# Side-chain swaps in a nanobody against a phage baseplate plug protein

The site on this phage baseplate plug family protein from Telmatospirillum sp. J64-1 posed a mixed chemical problem: a binder had to cover greasy and aromatic strand residues while accommodating nearby acids and glycine-bearing loops. All structures and outcomes came from computation, not from experiment.

Target: MSFYDIPLSGLPESFTIRLGGQDYRLTLRWCDAPEGGWLLDLAEAEGATLAAGLPLLPGVDLLAGHAHLGVGGKLWCHSPGGLPPGPGDLGTSAQLIFETDDEEDMP

Starting nanobody: QVQLVESGGGLVQPGGSLRLSCAASRSFSRYEVNGWYRQAPGKERESVASHLSPDITYYADSVKGRFTISRDNAKNTVYLQMNSLKPEDTAVYYCTTYNLRTGEESWGQGTQVTVSS

This is the structural model for those sequences.
Amino acid sequence: MSFYDIPLSGLPESFTIRLGGQDYRLTLRWCDAPEGGWLLDLAEAEGATLAAGLPLLPGVDLLAGHAHLGVGGKLWCHSPGGLPPGPGDLGTSAQLIFETDDEEDMP
Amino acid sequence: QVQLVESGGGLVQPGGSLRLSCAASRSFSRYEVNGWYRQAPGKERESVASHLSPDITYYADSVKGRFTISRDNAKNTVYLQMNSLKPEDTAVYYCTTYNLRTGEESWGQGTQVTVSS
Repeated sequence: MSFYDIPLSGLPESFTIRLGGQDYRLTLRWCDAPEGGWLLDLAEAEGATLAAGLPLLPGVDLLAGHAHLGVGGKLWCHSPGGLPPGPGDLGTSAQLIFETDDEEDMP
Repeated sequence: QVQLVESGGGLVQPGGSLRLSCAASRSFSRYEVNGWYRQAPGKERESVASHLSPDITYYADSVKGRFTISRDNAKNTVYLQMNSLKPEDTAVYYCTTYNLRTGEESWGQGTQVTVSS
């Protein structure tokens, strides 16, 4: 099993990335509500939504409720103090990290 | 809960080097992110560097190119090599662990680094 950091701009963004041997579209958006924060949407590269509104929470696999999607790994959020990342934290002090299931998953 | 003990701090002239060590009371989990934070008098604590794996590290802009974090799993020890030290690097430096899976964090007691002529 290997860890990979997912490069983030620090702003709301959408991009395609290969996870576990398949291409997905990740969308990072900021929900400016009292209980808001950074949210992650996962889609197929060609647009079909797979999961939406996944909060970036440290200490949990963000894909834990979505094993049926077969992404081939776990998705972690590292954030200082174990707190959900603030609006300026992504891509600096806070990181999104993919852990592969497959030992042979070479870059 | 892991216990962390920093060593290697001291007084050094500007342009000098120091190597901080952080010995852990047990082996590091593969989910543990090791970090160095620092706090100067009258300032908030700031992240200096972190290490999850040799390929996944972070450095604050103020220390990039001068500081290097590394981990020796066989010795349960994390290092911070500090080169080209400046007076603004003067602070108490803290070794930390953070577990990606649980969110739990542990801190050492800190070691003083003073950069002065």

Numbering is sequential along each chain, not by an antibody scheme. Residues belong to the nanobody unless attributed to the target. Each variant was compared with the reference, the best design up to that point, initially the starting nanobody.

## p.Arg30Lys and p.Thr57Arg

Arg30 (CDR1) rested on target Met1, and Thr57 (CDR2) grazed target Gln95. The swaps rendered the nanobody a weaker predicted binder. The variant could not be placed reliably, leaving the cause open.

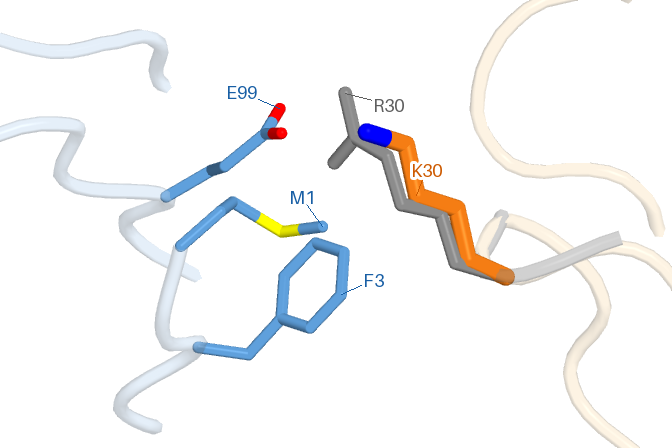
p.Arg30Lys near target Met1, Phe3 and Glu99, with the old side chain gray, the new orange and target residues blue. In every panel, a dashed line is a polar contact in that particular model; some don't hold up in repeat predictions, and the text doesn't count them.

## p.Tyr31Leu and p.Leu52Ile

Tyr31 (CDR1) lay against target Phe3, Trp76 and Glu99, hydrogen-bonding to the last; Leu52 (CDR2) covered target Phe3 and Ile97. Against the reference, the modelled hold was looser. No dependable pose emerged, but losing tyrosine's ring and hydroxyl was a plausible cost.

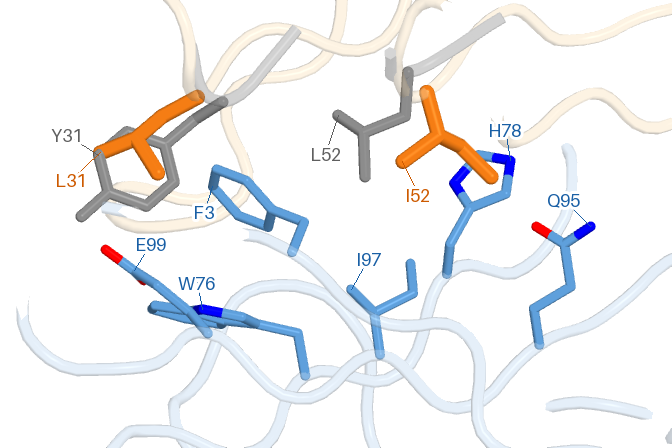
p.Tyr31Leu and p.Leu52Ile near target Phe3, Trp76, Ile97 and Glu99.

## p.Tyr58Thr and p.Gly103Glu

Tyr58 (CDR2) leaned on target Thr92, and Gly103 (CDR3) brushed target Gly59. With both swapped, binding was expected to decrease. The placement was uncertain; threonine may have lacked the ring's reach, or the added acid fitted poorly.

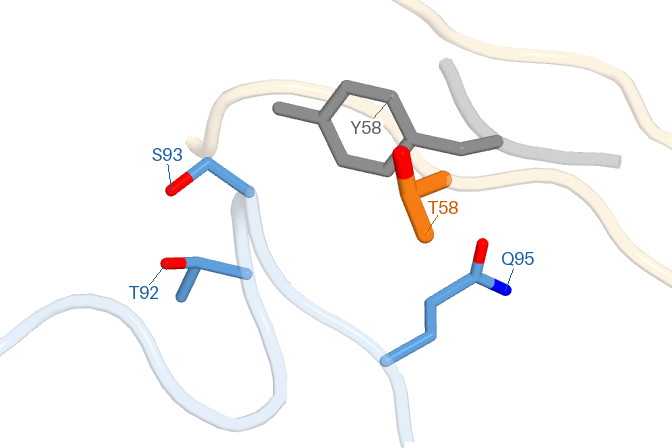
p.Tyr58Thr near target Thr92, Ser93 and Gln95.

## p.Leu100Ile and p.Arg101Ile

In CDR3, Leu100 touched target Trp76, His78 and Ile97, and Arg101 lay along the same tryptophan. The swaps hurt predicted binding and left no trustworthy pose. Isoleucine branches next to the backbone, which may have distorted the loop.

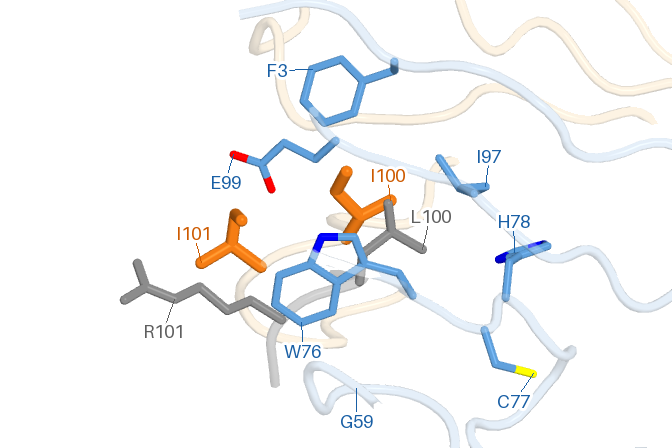
p.Leu100Ile and p.Arg101Ile near target Trp76, His78 and Ile97.

## p.Tyr31Pro, p.Ile56Asn and p.Tyr98Asn

Tyr31 met target Phe3, Trp76 and Glu99; Ile56 (CDR2), target Phe3, Tyr4 and Asp5; and Tyr98 (CDR3), target Pro58, His78 and Gly82. Predicted binding moved downward. The pose was unresolved, perhaps because all three loops lost nonpolar surface.

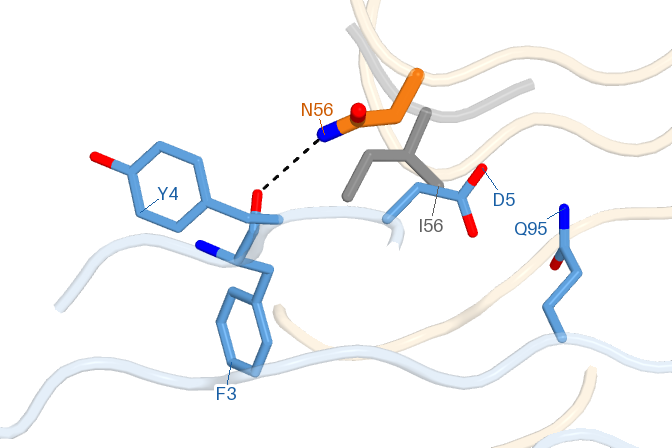
p.Ile56Asn near target Phe3, Tyr4 and Asp5.

## p.Asp55Ser and p.Ile56Val

Asp55 (CDR2) skimmed target Asp5, while Ile56 covered target Phe3, Tyr4 and Asp5. The swaps made the nanobody a stronger predicted binder, and this variant became the reference.

Ser55 lightly touched target Phe3, and Val56 added target Ile97 to the earlier contacts, although Arg30 left target Met1. Relief of repulsion between the aspartates or a closer valine fit could explain the gain.

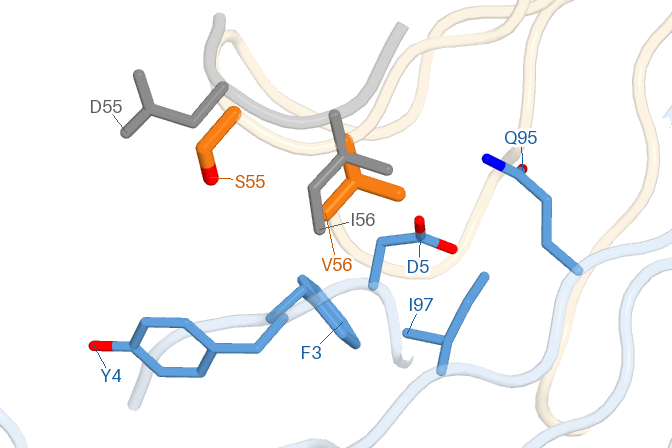
p.Ile56Val and p.Asp55Ser near target Phe3, Asp5 and Ile97.

## p.Tyr31Leu and p.Leu52Asn

Tyr31 and Leu52 shared target Phe3, with Tyr31 also bonded to target Glu99. The variant's computed hold was far looser, and no credible pose remained. Besides the lost tyrosine, a polar amide probably suited target Phe3 and Ile97 poorly.

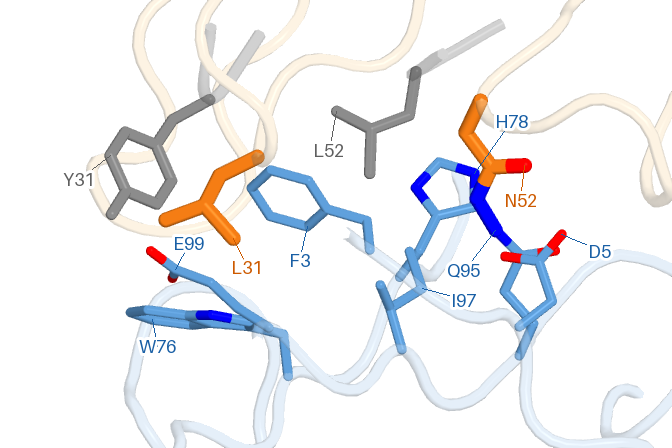
p.Tyr31Leu and p.Leu52Asn near target Phe3, Ile97 and Glu99.

## p.Tyr58His, p.Leu100Val and p.Gly103Thr

Tyr58 now spanned target Thr92 and Ser93, Leu100 met target Trp76 and His78, and Gly103 grazed target Gly59. After the swaps, binding was expected to fall steeply. The complex was poorly defined; shorter side chains at 58 and 100 may have left gaps.

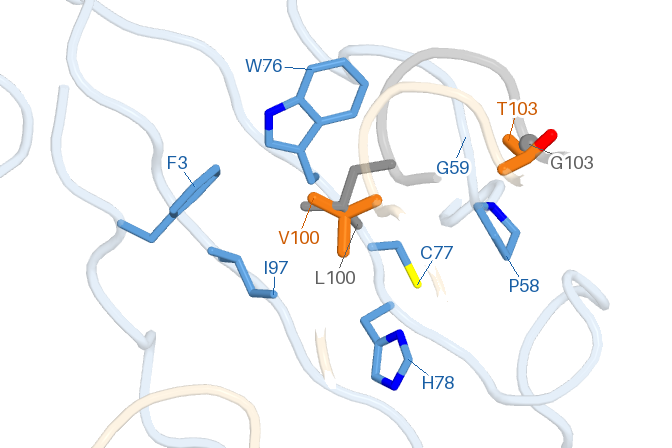
p.Leu100Val and p.Gly103Thr near target Gly59, Trp76 and His78.

## p.Val33Ile and p.Tyr98Phe

Val33 (CDR1) touched target His78. Tyr98 contacted target His78 and Gly82 and hydrogen-bonded to the backbone of target Gly59. The swaps helped predicted binding and were carried forward.

Ile33 stayed on target His78, while Phe98 traded the hydrogen bond for contact with target Pro58. Arg30 regained target Met1, and Ser55 bonded to the backbone of target Phe3. Better nonpolar packing around the histidine was a likely reason.

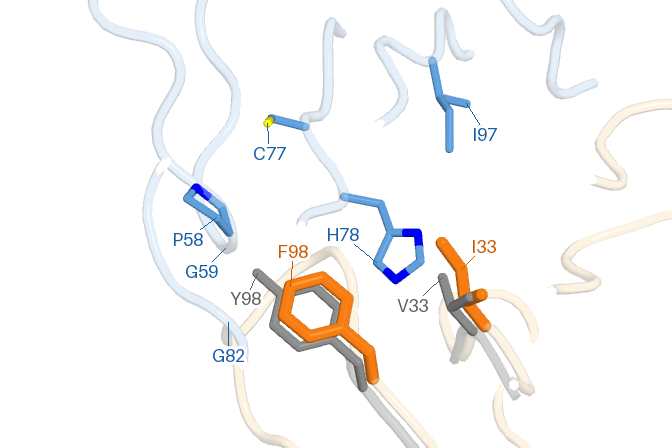
p.Tyr98Phe and p.Val33Ile near target Pro58, His78 and Gly82.

## p.Val56Ile and p.Phe98Tyr

Val56 reached target Phe3, Tyr4, Asp5 and Ile97; Phe98 met target Pro58, His78 and Gly82. Reverting both sent predicted binding downward.

Ile56 lost target Ile97, Tyr98 exchanged target Pro58 for the Gly59 backbone bond, and Ser55 lost its bond. The tyrosine's hydrogen bond apparently did not repay these losses.

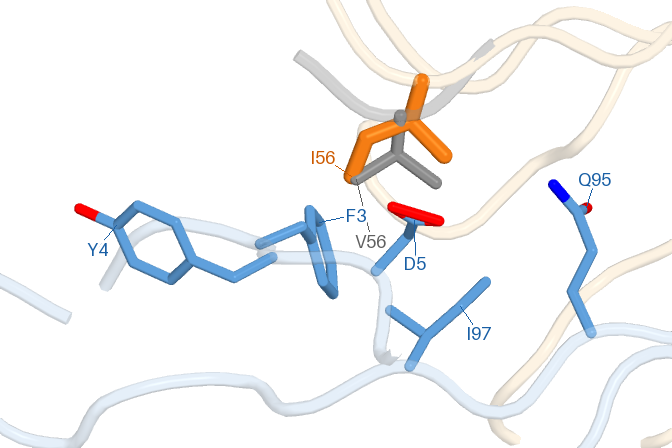
p.Val56Ile near target Phe3, Tyr4, Asp5 and Ile97.

## p.Tyr31Lys and p.Ser53Gly

Tyr31 bridged target Phe3, Trp76 and Glu99, while Ser53 (CDR2) only brushed target Phe3. The swaps left the nanobody a much weaker predicted binder, without a reliable pose. Lysine could in principle pair with the glutamate but probably could not replace a ring between aromatics; glycine may also have loosened CDR2.

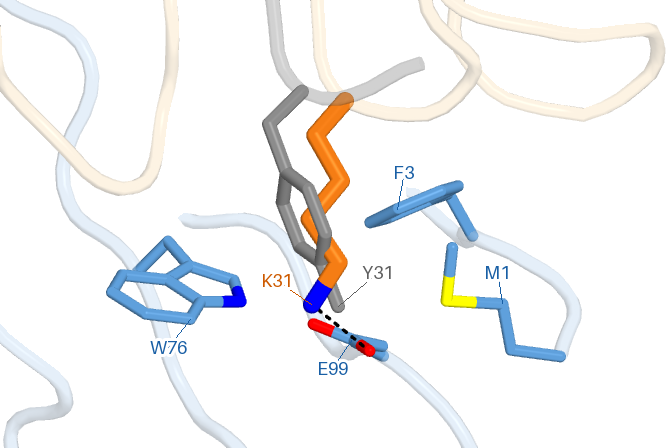
p.Tyr31Lys near target Phe3, Trp76 and Glu99.

## p.Arg30Gln and p.Val56Ile

Arg30 touched target Met1 and now formed a salt bridge with target Glu99; Val56 spanned target Phe3 to Asp5 and Ile97. The modelled hold was neither firmer nor looser, so the reference stood.

Gln30 only skimmed target Met1 and Phe3, and Ser55 lost its bond, but Ile56 kept valine's contacts. The salt bridge seemed dispensable and isoleucine tolerable at 56, hinting that Tyr98 had contributed to the double reversion's decline.

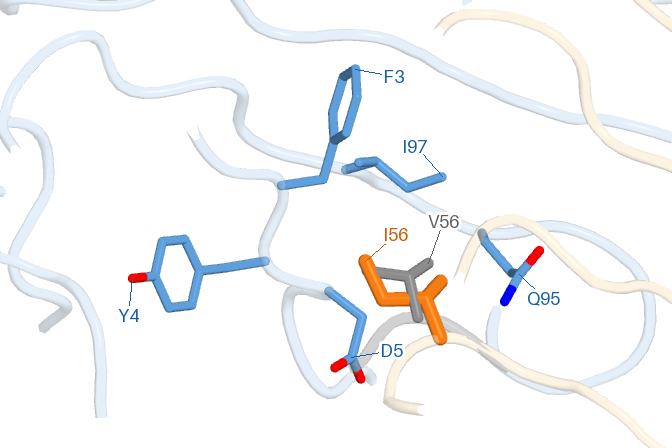
p.Val56Ile beside target Phe3, Asp5 and Ile97.

## p.Val56Ile, p.Arg101Leu and p.Glu105Asp

Val56 covered target Phe3 to Asp5 and Ile97, and Arg101 lay on target Trp76. Glu105 (CDR3) touched target Gly81 and hydrogen-bonded to its backbone. Binding of this variant was expected to drop sharply.

Leu101 stayed on the tryptophan, but Ile56 lost target Ile97, and the shorter Asp105 and Ser55 lost their backbone bonds. These losses may have added up, or the charge at 101 may have mattered.

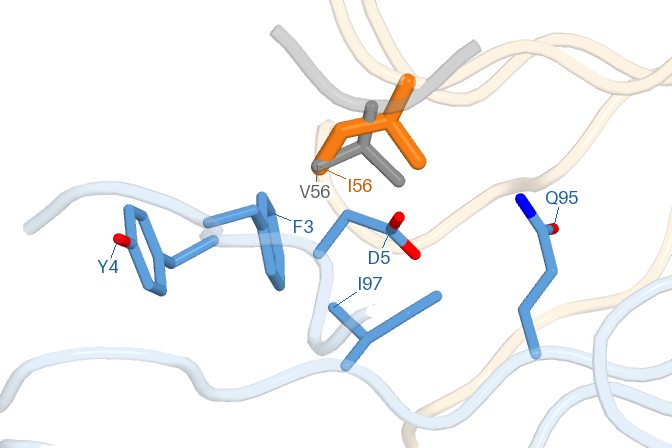
p.Val56Ile against target Phe3, Tyr4 and Ile97.

## p.Leu100Thr, p.Gly103Asp and p.Glu105Met

Leu100 contacted target Trp76 and Ile97, Gly103 grazed target Gly59, and Glu105 bonded to target Gly81. The swaps badly hurt predicted binding. No convincing placement resulted; small, polar threonine probably covered the tryptophan poorly, though the other swaps could also have contributed.

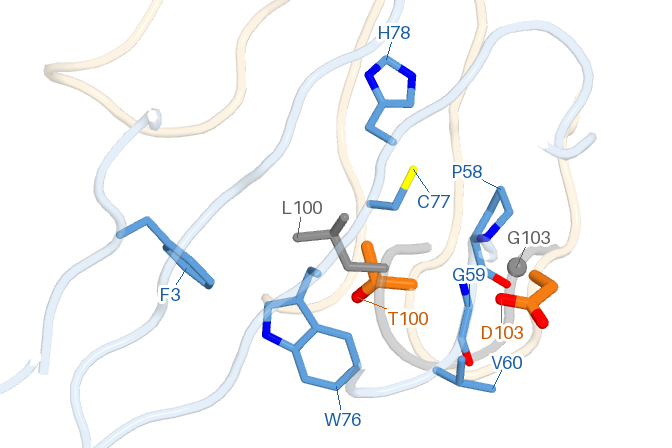
p.Leu100Thr and p.Gly103Asp, overlaid on the reference pose, near target Gly59 and Trp76.

## p.Ser53Tyr, p.Val56Thr and p.Phe98Leu

Ser53 brushed target Phe3, Val56 covered that strand and target Ile97, and Phe98 met target Pro58, His78 and Gly82. Predicted binding moved steeply downward, and the pose became uncertain. Crowding at 53, polarity at 56 and the missing ring at 98 were all candidate causes.

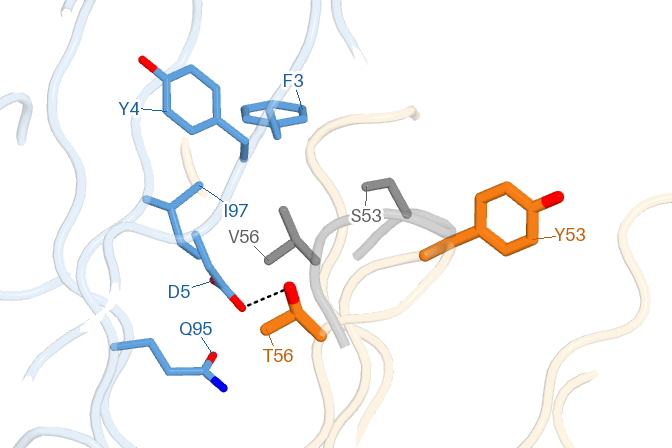
p.Val56Thr and p.Ser53Tyr near target Phe3, Asp5 and Ile97.

## p.Gly103Ser and p.Glu105Asn

Gly103 skimmed target Gly59, and Glu105 bonded to the target Gly81 backbone. The swaps left the nanobody about equally potent in the prediction, and neither was kept.

Ser103 lightly touched target Pro58 and Gly59, and Asn105 grazed target Gly81 and Gly82. The glutamate's hydrogen bond thus appeared nonessential.

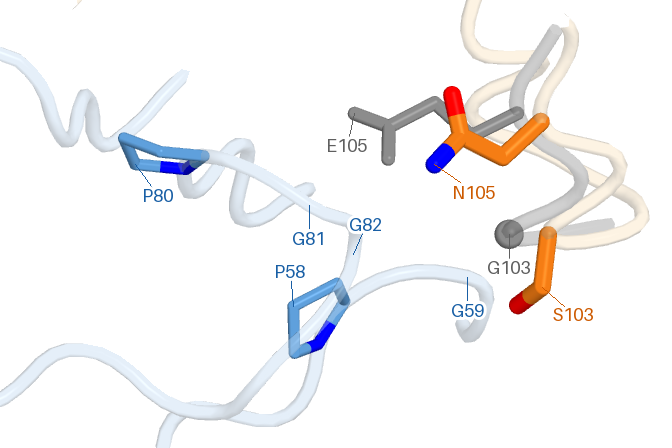
p.Glu105Asn and p.Gly103Ser near target Pro58, Gly59 and Gly81.

## p.Arg30Asn, p.Ser53Thr and p.Gly103Leu

Arg30 engaged target Met1 and Glu99, while Ser53 and Gly103 brushed target Phe3 and Gly59, respectively. The computed hold matched that of the reference, which was retained.

Asn30 and Thr53 made only glancing contacts. Leu103 settled on target Pro58 and Gly59, but Tyr58, Phe98 and Glu105 lost packing against target Ser93, Pro58 and Gly81, respectively. Gains and losses may have cancelled.

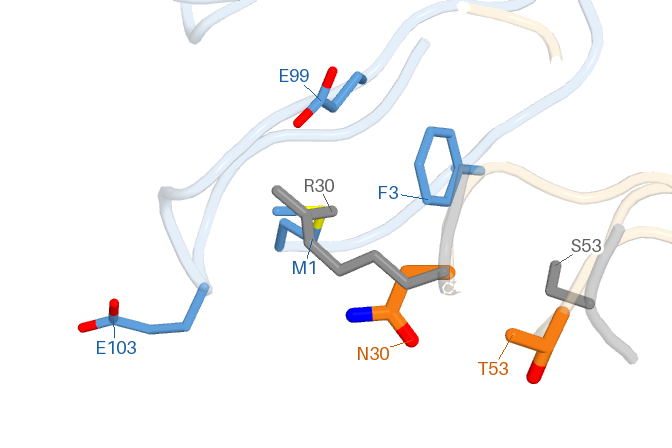
p.Arg30Asn and p.Ser53Thr near target Met1, Phe3 and Glu99.

## p.Asn34Val, p.Asn99Arg and p.Arg101Lys

Asn34 (CDR1) had no steady target contact, Asn99 (CDR3) grazed target Gly59, and Arg101 lay on target Trp76. With these swaps, binding was expected to increase, and the variant became the reference.

Lys101 stayed on the tryptophan, and neither Val34 nor Arg99 steadily touched the target. Leu100 gained target Phe3, while Phe98 lost target Gly82. The contacts did not clearly explain the gain, which may have reflected a shift in CDR3.

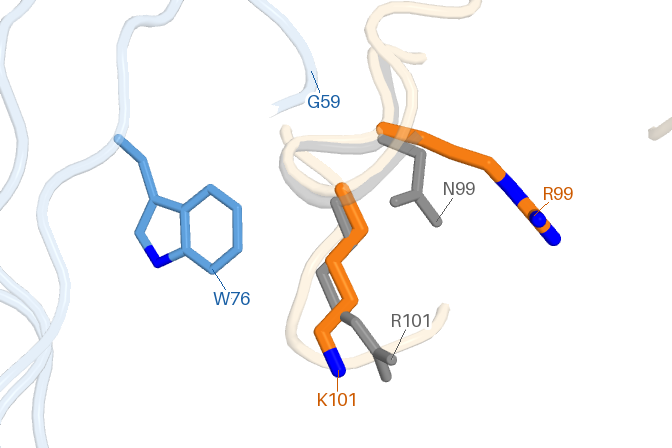
p.Arg101Lys and p.Asn99Arg near target Gly59 and Trp76.

## p.Arg30Gly and p.Ser53Ala

Arg30 touched target Met1 and paired with target Glu99; Ser53 skimmed target Phe3. The swaps neither helped nor hurt predicted binding and were not adopted.

Gly30 and Ala53 made only light contacts, while Tyr31 picked up target Met1, perhaps compensating for the arginine.

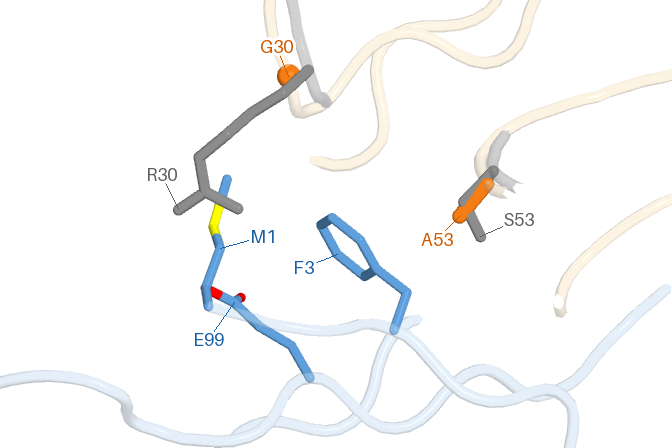
p.Arg30Gly and p.Ser53Ala near target Met1, Phe3 and Glu99.

## The resulting design

The best design carried p.Val33Ile, p.Asn34Val, p.Asp55Ser, p.Ile56Val, p.Tyr98Phe, p.Asn99Arg and p.Arg101Lys. It was predicted to bind far better than the start, with a confidently modelled interface.

Final nanobody: QVQLVESGGGLVQPGGSLRLSCAASRSFSRYEIVGWYRQAPGKERESVASHLSPSVTYYADSVKGRFTISRDNAKNTVYLQMNSLKPEDTAVYYCTTFRLKTGEESWGQGTQVTVSS

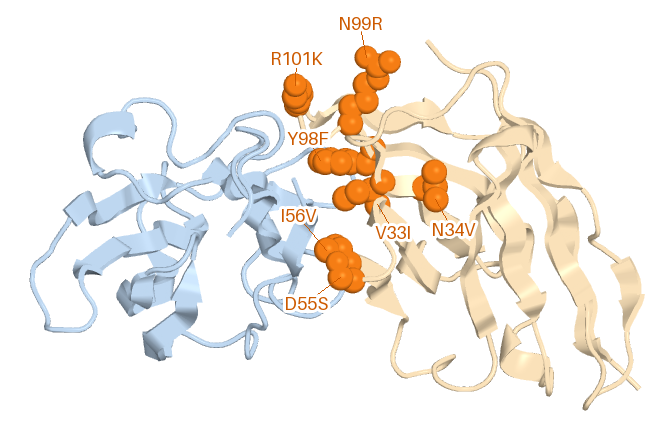
The final complex, with the target pale blue, the binder pale orange and side chains differing from the start as orange spheres.

## What the predictions favored

Because swaps always came in groups, these preferences were inferences. The predictions favored aromatic and aliphatic cover for target Phe3, Trp76 and Ile97, supplied by Tyr31, Leu52, Val56 and Leu100. Tyr31 also hydrogen-bonded to target Glu99, and Leu100 made a backbone bond with target Gly59. Every variant replacing Tyr31, Leu52, Tyr58 or Leu100 fared worse.

Nonpolar Ile33 and Phe98 suited target His78, neutral Ser55 the strand bearing target Asp5, and a long cationic residue at 101 target Trp76. Tyr58 on target Thr92 and Ser93 and framework Tyr37 on target Pro80 extended the interface.

Positions 30, 53, 103 and 105 tolerated some changes, including loss of a salt bridge or hydrogen bond. The changes to avoid were removing the rings at 31 and 98, putting polar residues at 52 or 56, and shortening or rebranching Leu100.